Nanobody mutations against a Xylariales cupin type-2 domain-containing protein

Target sequence: MDITIDENEPEDSVDRYAMDTYVSGEEQLFIPPHWHKNHAEYLTVLEGRMEVSLDGQKVIVEAGDPPVLVARRVVHSIKSFEGERLVFRERPDPAGLYKAL

Starting nanobody, numbered sequentially along the chain rather than by an antibody scheme: QVQLQESGGGLVQAGGSLRLSCAASGSISSYHSVGWYRQAPGKQRELVAAIRSDKSEVYANSVKGRFTISRDNAANTVYLQMNSLKPEDTAVYYCNVKSMVSPVVRVDYWGQGTQVTVSS

In silico complex, binder last:
Amino acid sequence: MDITIDENEPEDSVDRYAMDTYVSGEEQLFIPPHWHKNHAEYLTVLEGRMEVSLDGQKVIVEAGDPPVLVARRVVHSIKSFEGERLVFRERPDPAGLYKAL
Amino acid sequence: QVQLQESGGGLVQAGGSLRLSCAASGSISSYHSVGWYRQAPGKQRELVAAIRSDKSEVYANSVKGRFTISRDNAANTVYLQMNSLKPEDTAVYYCNVKSMVSPVVRVDYWGQGTQVTVSS
């Protein structure tokens, strides 16, 4: 996981903070169902594809797709595909590093 | 409904350049992603490049450093500048714009495609 800060963005900008997760494809990533009380987040696939579940509804997100908004209190999970490389980005709203700490 | 029309394809020698254009019938500023895909004979369609609503760009590894995507929202046009072309870039290139109706419902709009052929 890499954290990126664009210091040219205001401190309250969703575009300021990003957390990138790298999956080599040698293992399958599974982030089990969970939710966040105090923030939403934007999920972007930078390379490859992943399955996102939002309140039980599944969608495949690919590198050409727009960011997926996960609203506050929405139960979500993330799966990679076996043997496939994946890079995805998370941006919290409100902006900050509180997920990384 | 958005209609997309590609132009700029053709036959070019390896090492050459082409610029693809995609004219949209509606405003592309309202879409969350604009991009280019390609499909070679017998292959699955693959992403070449896209610009997302957060202005981030994505490129297939095979085209990084050679291809550049851009958009001109005033002209409702998406471009793909293709430099240092290789025979493996031979494909039909499709323009794509994406919107989201909900977090799980996606709407894709596709052009008819334009042929790019790179001879060795």

All structures and outcomes here are computed predictions, not laboratory measurements.

1. Is V58P likely to strengthen binding? Prediction: No, it probably weakens it. The model cannot place the nanobody reliably on the target with either valine or proline at this CDR2 position, so there are no contacts to compare. Proline restricts the backbone and removes an amide hydrogen, which may be unwelcome here. The starting design remains the running best.

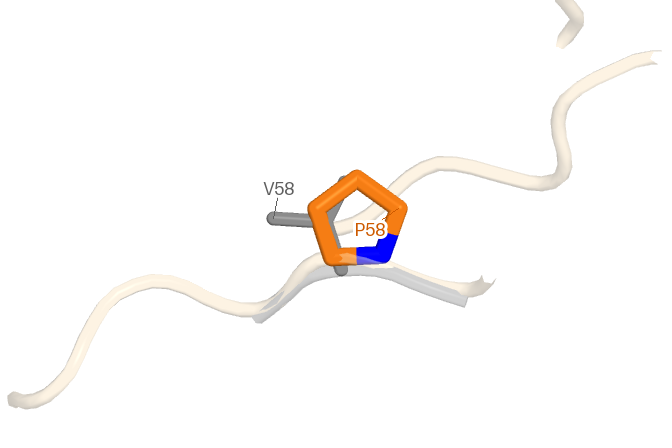
V58P with the old binder overlaid on the new pose, the old side chain gray and the new one orange; target residues, blue in close-ups, are too distant to appear. Here and below, any dashes link polar atoms that lie close in one sampled model; only those that persist from model to model count as bonds in the text.

2. Is the S33D+A50M variant expected to be a stronger or weaker binder than the running best? Prediction: Weaker. A charge enters CDR1 and a long hydrophobic side chain replaces a methyl group in CDR2. The binding position stays uncertain, so contacts cannot explain the decline. Both mutations are dropped.

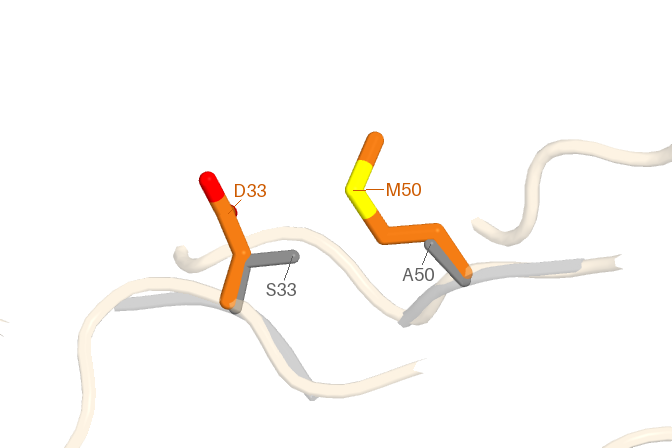
S33D+A50M with the old binder overlaid on the new pose and no target residue in range.

3. Quick sanity check on H32M: gain, loss, or wash? Prediction: Wash. The CDR1 histidine has no dependable placement, and the methionine finds no lasting partner on the target. A flexible hydrophobic side chain seems to add nothing here, and H32 stays.

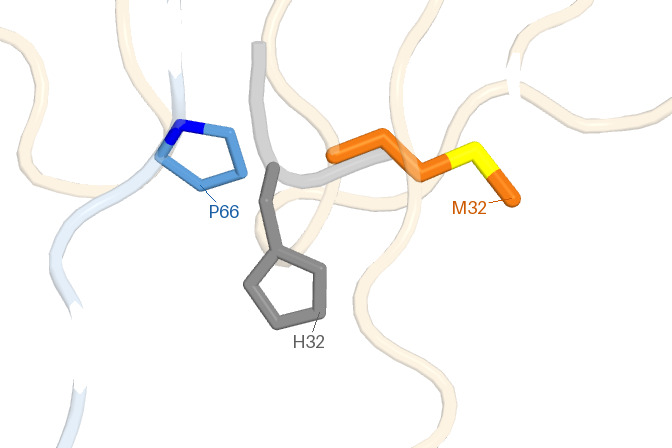
H32M shown with target P66.

4. Is the S33A+R52K variant expected to be worse at binding the target than the running best? Prediction: Yes, it is worse. CDR1 loses a hydroxyl, while CDR2 keeps its positive charge on a different side chain. Neither design docks convincingly, leaving the cause unclear, and the pair is discarded.

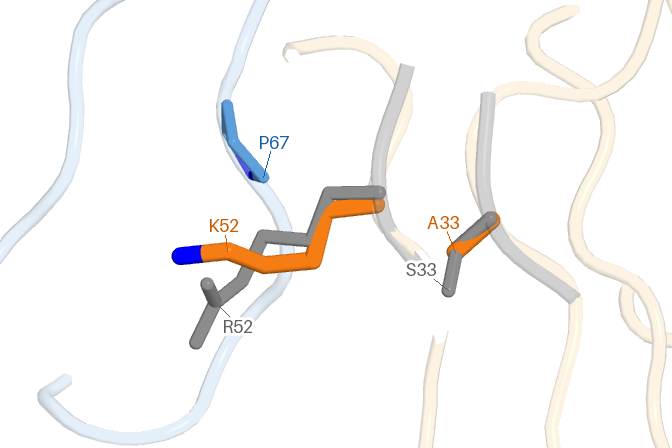
S33A+R52K and target P67, with the old binder overlaid on the new pose.

5. Is S33G+K98I tolerated without loss of modelled affinity? Prediction: No, affinity is lost. Glycine makes CDR1 more flexible, and isoleucine removes a positive charge from CDR3. Either could matter, but with no settled interface the two cannot be told apart. Neither is kept.

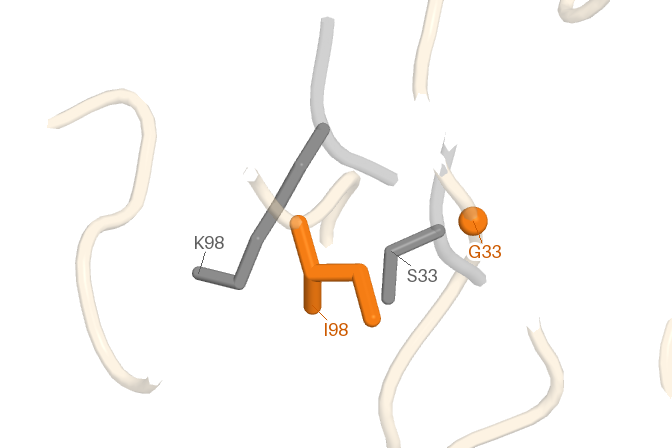
S33G+K98I with the old binder overlaid on the new pose and no target residue near enough to draw.

6. Is A50S likely to strengthen binding? Prediction: No, it probably weakens it. The mutation adds only a hydroxyl in CDR2. The site may prefer a nonpolar side chain, though the docking is too uncertain to show why. A50 stays.

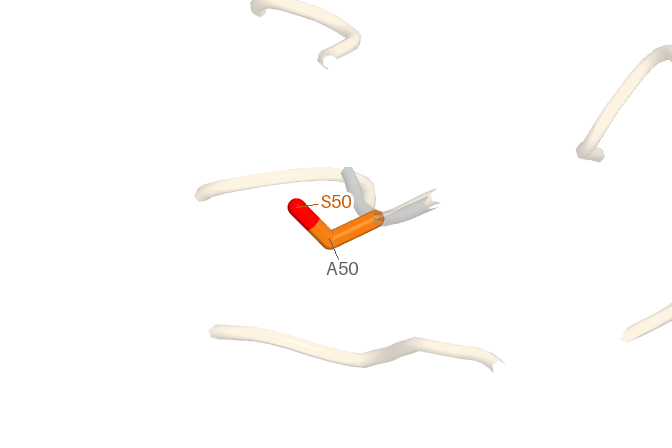
A50S with the old binder overlaid on the new pose and no nearby target residue.

7. Is the P103W+V104F variant expected to be a stronger or weaker binder than the running best? Prediction: Weaker. Large aromatic rings in CDR3 offer more hydrophobic surface, yet the nanobody still finds no well-defined site. Bulk alone appears insufficient, and the starting design remains the running best.

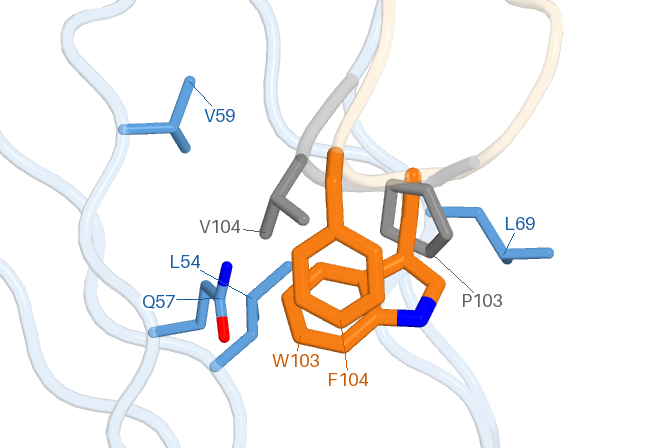
P103W+V104F shown with target L54, Q57, V59 and L69.

8. Quick sanity check on H32D+R52H: gain, loss, or wash? Prediction: Gain, and a large one. A previously uncertain complex now has a defined interface on a target loop. In CDR1, D32 rests against target P66. In CDR2, H52 lies against target G64, D65 and P67 and hydrogen-bonds to the backbone of D65. A compact polar ring plausibly fits this glycine- and proline-rich loop better than a long arginine, although neither mutation is tested alone. Both carry forward in the new running best.

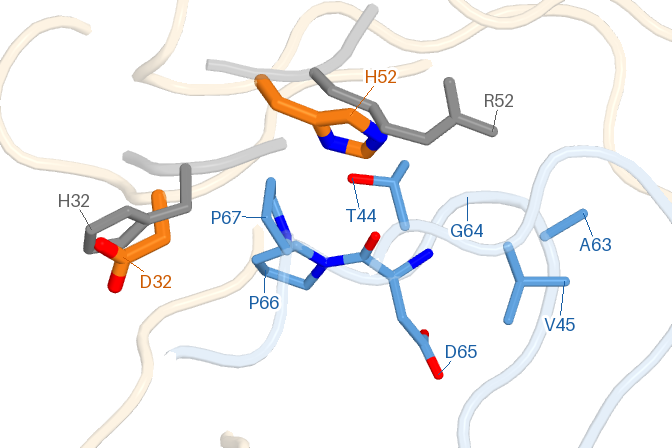
H32D+R52H shown with target T44, V45 and the loop from A63 to P67.

9. Is the H52Y+M100Y variant expected to be worse at binding the target than the running best? Prediction: Yes, it is much worse. Y52 keeps histidine's contacts with target G64, D65 and P67 and reaches T44, but trades the hydrogen bond to the D65 backbone for bonds to the backbones of V45 and G64. In CDR3, M100 touches only target P66, whereas Y100 bonds to that residue's backbone and also meets P67 and V68. Binder S56 gains a hydrogen bond to target R89 and binder K98 touches target G64, while binder N61 loses its bond to target E47. The extra contacts do not explain the decline, though the rearrangement may signal a poorer fit. The pair is dropped.

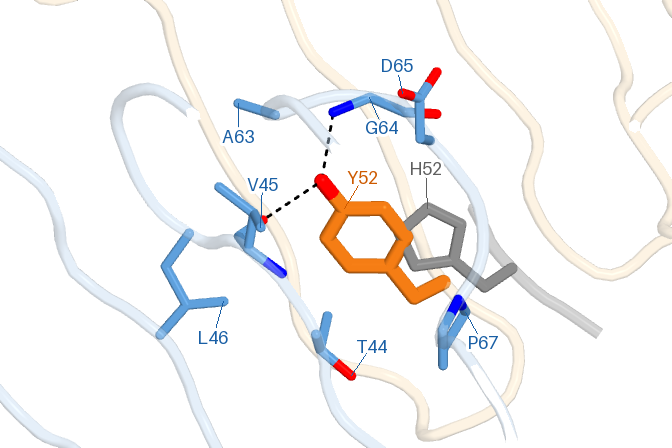
H52Y shown with target T44, V45, L46, G64, D65 and P67.

10. Is D32T+S33R tolerated without loss of modelled affinity? Prediction: No, a great deal is lost. Binder D32 and S33 both lean on target P66 in the running best, and the variant no longer docks reliably. Arginine may be too long for this spot, or the aspartate may be needed. Both original residues stay.

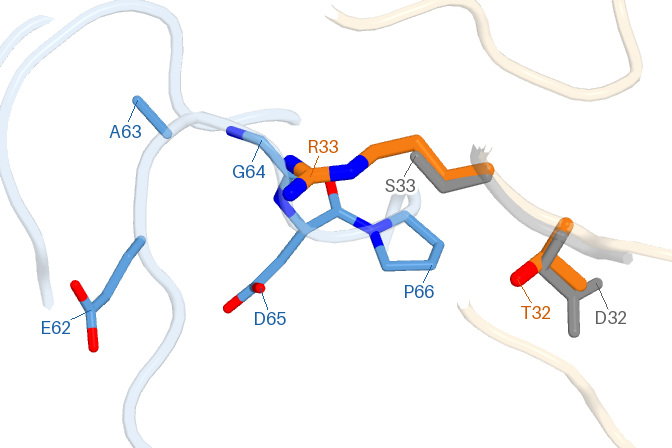
D32T+S33R overlaid on the earlier design's pose, with target E62 through P66.

11. Is A50P+V58A likely to strengthen binding? Prediction: No, it probably weakens it. Binder A50 only grazes target G64, and proline makes fuller contact. A58 still meets target L46, as valine does, but with less hydrophobic surface to offer. New contacts from binder H52 and D54 to target T44, and from binder K55 to target D15, evidently do not compensate. The running best is unchanged.

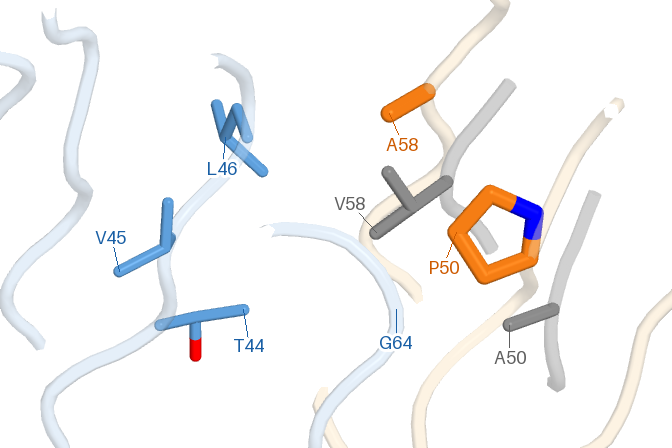
A50P+V58A shown with target T44, V45, L46 and G64.

12. Is the A50G+D54G variant expected to be a stronger or weaker binder than the running best? Prediction: Much weaker. Binder A50 just brushes target G64, and binder D54 is only lightly in touch with target D15 and P67, yet the defined binding position disappears. Such faint contacts hardly explain this, so the glycines may instead loosen CDR2, which presents H52. Neither is kept.

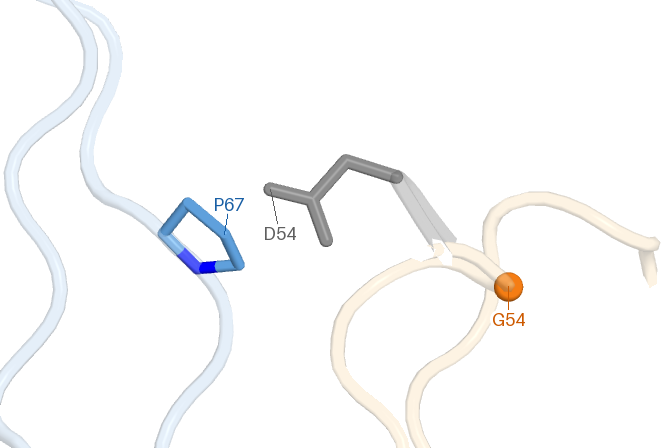
D54G overlaid on the earlier design's pose, with target P67.

13. Quick sanity check on D32L+K98L: gain, loss, or wash? Prediction: Loss, and a heavy one. In the running best, binder D32 touches target P66 and binder K98 lies against target D65 and P66. With leucines, the model cannot settle on a complex. Leucine offers no charge to complement target D65, a plausible cost, though the change at position 32 may also contribute. Both are dropped.

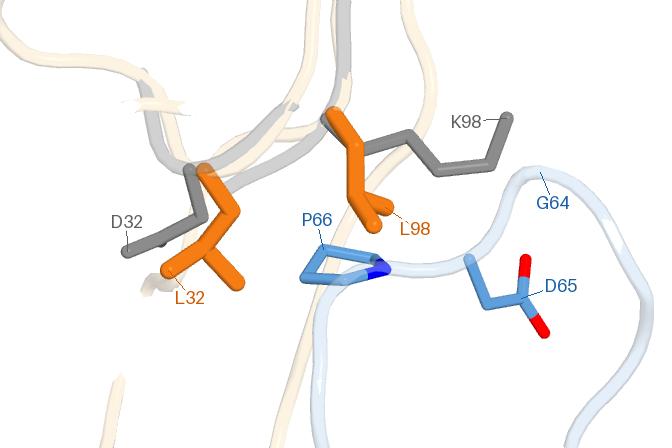
D32L+K98L overlaid on the earlier design's pose, with target G64, D65 and P66.

14. Is the A50G+V104I variant expected to be worse at binding the target than the running best? Prediction: Yes, it is far worse. Binder V104 in CDR3 sits against target strand residues L54, Q57 and V59, and A50 skims target G64, but the variant has no dependable placement. Isoleucine could crowd the strand patch. However, design 12 shares both A50G and this result, which casts suspicion on the glycine without isolating it. The pair is discarded.

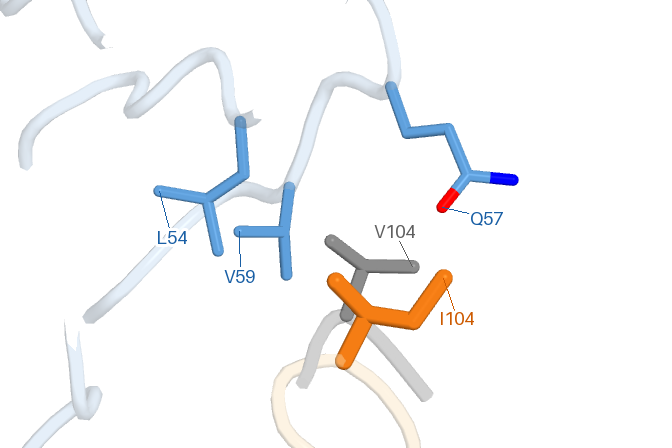
V104I shown with target L54, Q57 and V59.

15. Is V58A tolerated without loss of modelled affinity? Prediction: No, affinity is lost. Both side chains touch target L46, but alanine probably covers that leucine less well. Binder H52 and S56 pick up contacts with target T44 and R89, respectively, and a backbone hydrogen bond links binder D54 to target R91, without making up the difference. V58A alone could therefore account for the decline in design 11. V58 stays.

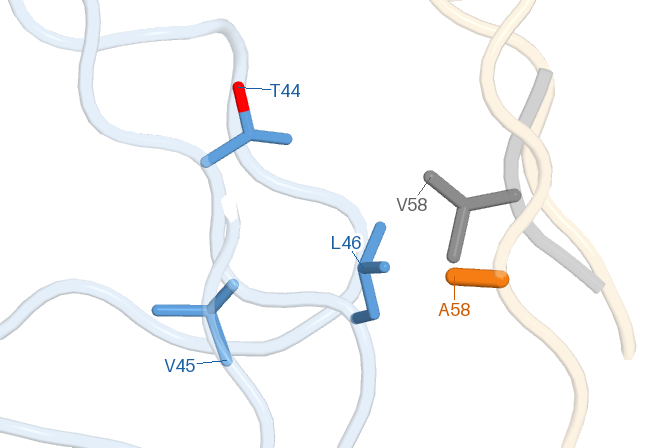
V58A shown with target T44, V45 and L46.

16. Is M100Y likely to strengthen binding? Prediction: Yes, likely. Methionine touches only target P66, while tyrosine spreads across P66, P67 and V68 and hydrogen-bonds to the P66 backbone. Aromatic rings generally sit well against prolines, which may explain the gain. Binder K98 also forms a salt bridge with target D65. Since M100Y helps alone, the loss in design 9 points to H52Y, by itself or in combination. M100Y joins the running best.

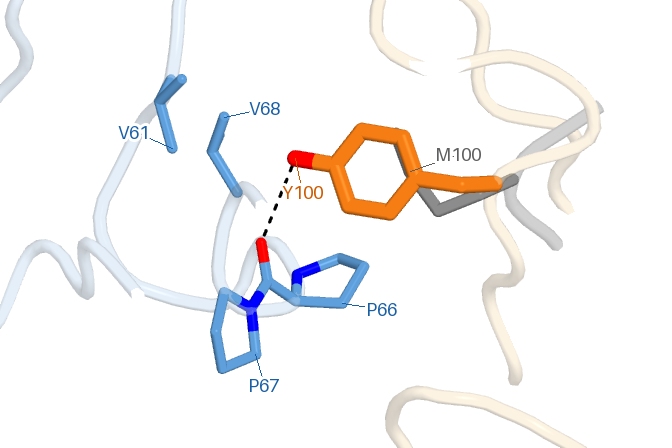
M100Y shown with target V61, P66, P67 and V68.

17. Is the S33P variant expected to be a stronger or weaker binder than the running best? Prediction: Much weaker. Serine rests against target P66, whereas proline holds no persistent contact and the nanobody docks differently. Proline may distort CDR1 where it meets the target loop. S33 stays.

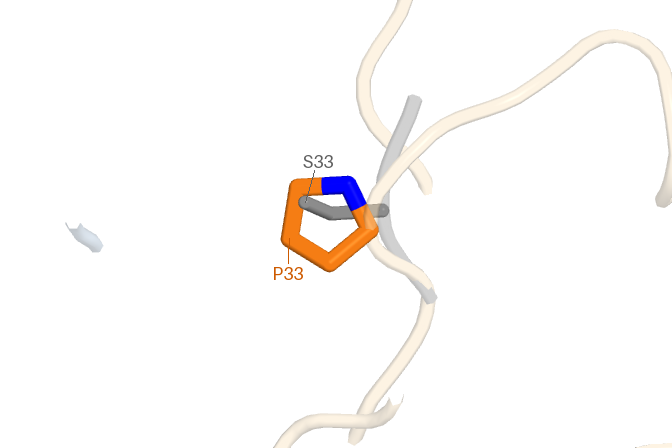
S33P with the old binder overlaid on the new pose and no target residue close enough to show.

The best design overall is design 16, carrying H32D+R52H+M100Y. It is predicted to bind far better than the start, with moderate confidence in its interface.

Final sequence: QVQLQESGGGLVQAGGSLRLSCAASGSISSYDSVGWYRQAPGKQRELVAAIHSDKSEVYANSVKGRFTISRDNAANTVYLQMNSLKPEDTAVYYCNVKSYVSPVVRVDYWGQGTQVTVSS

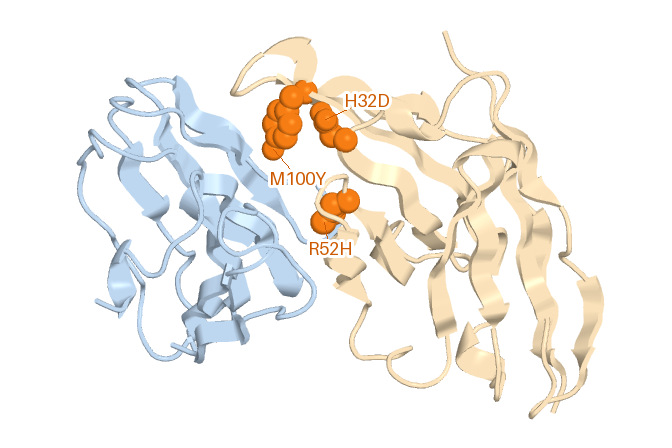
The final complex, with the target pale blue, the binder pale orange and the side chains changed from the start as orange spheres.

The predictions favor a binder that surrounds the target loop from A63 to P67, especially P66. Binder D32 and S33 meet that proline with short polar side chains, H52 fits a compact ring against target G64, P66 and P67, and framework L47 covers target A63 and G64. An aromatic residue able to hydrogen-bond suits position 100, and Y100 is the one gain traced to a single mutation. Positive charges at binder K98 and R106 pair with target D65, and R106 also bonds to the backbone of target I60.

On the neighboring strands, the modelled interface uses modest hydrophobic side chains, with binder V58 on target L46 and binder V104 on target L54, Q57 and V59. Polar links complete it: binder D54 forms a salt bridge with target R91, and framework N61 hydrogen-bonds to target E47.

The predictions disfavor proline at binder position 33, alanine or proline at 58, serine at 50, and tyrosine at 52 alongside Y100. Glycine at 50 or 54, replacing D32 or K98, and enlarging V104 also look risky, though that evidence comes only from paired mutations. Extra contacts alone do not ensure a better predicted binder.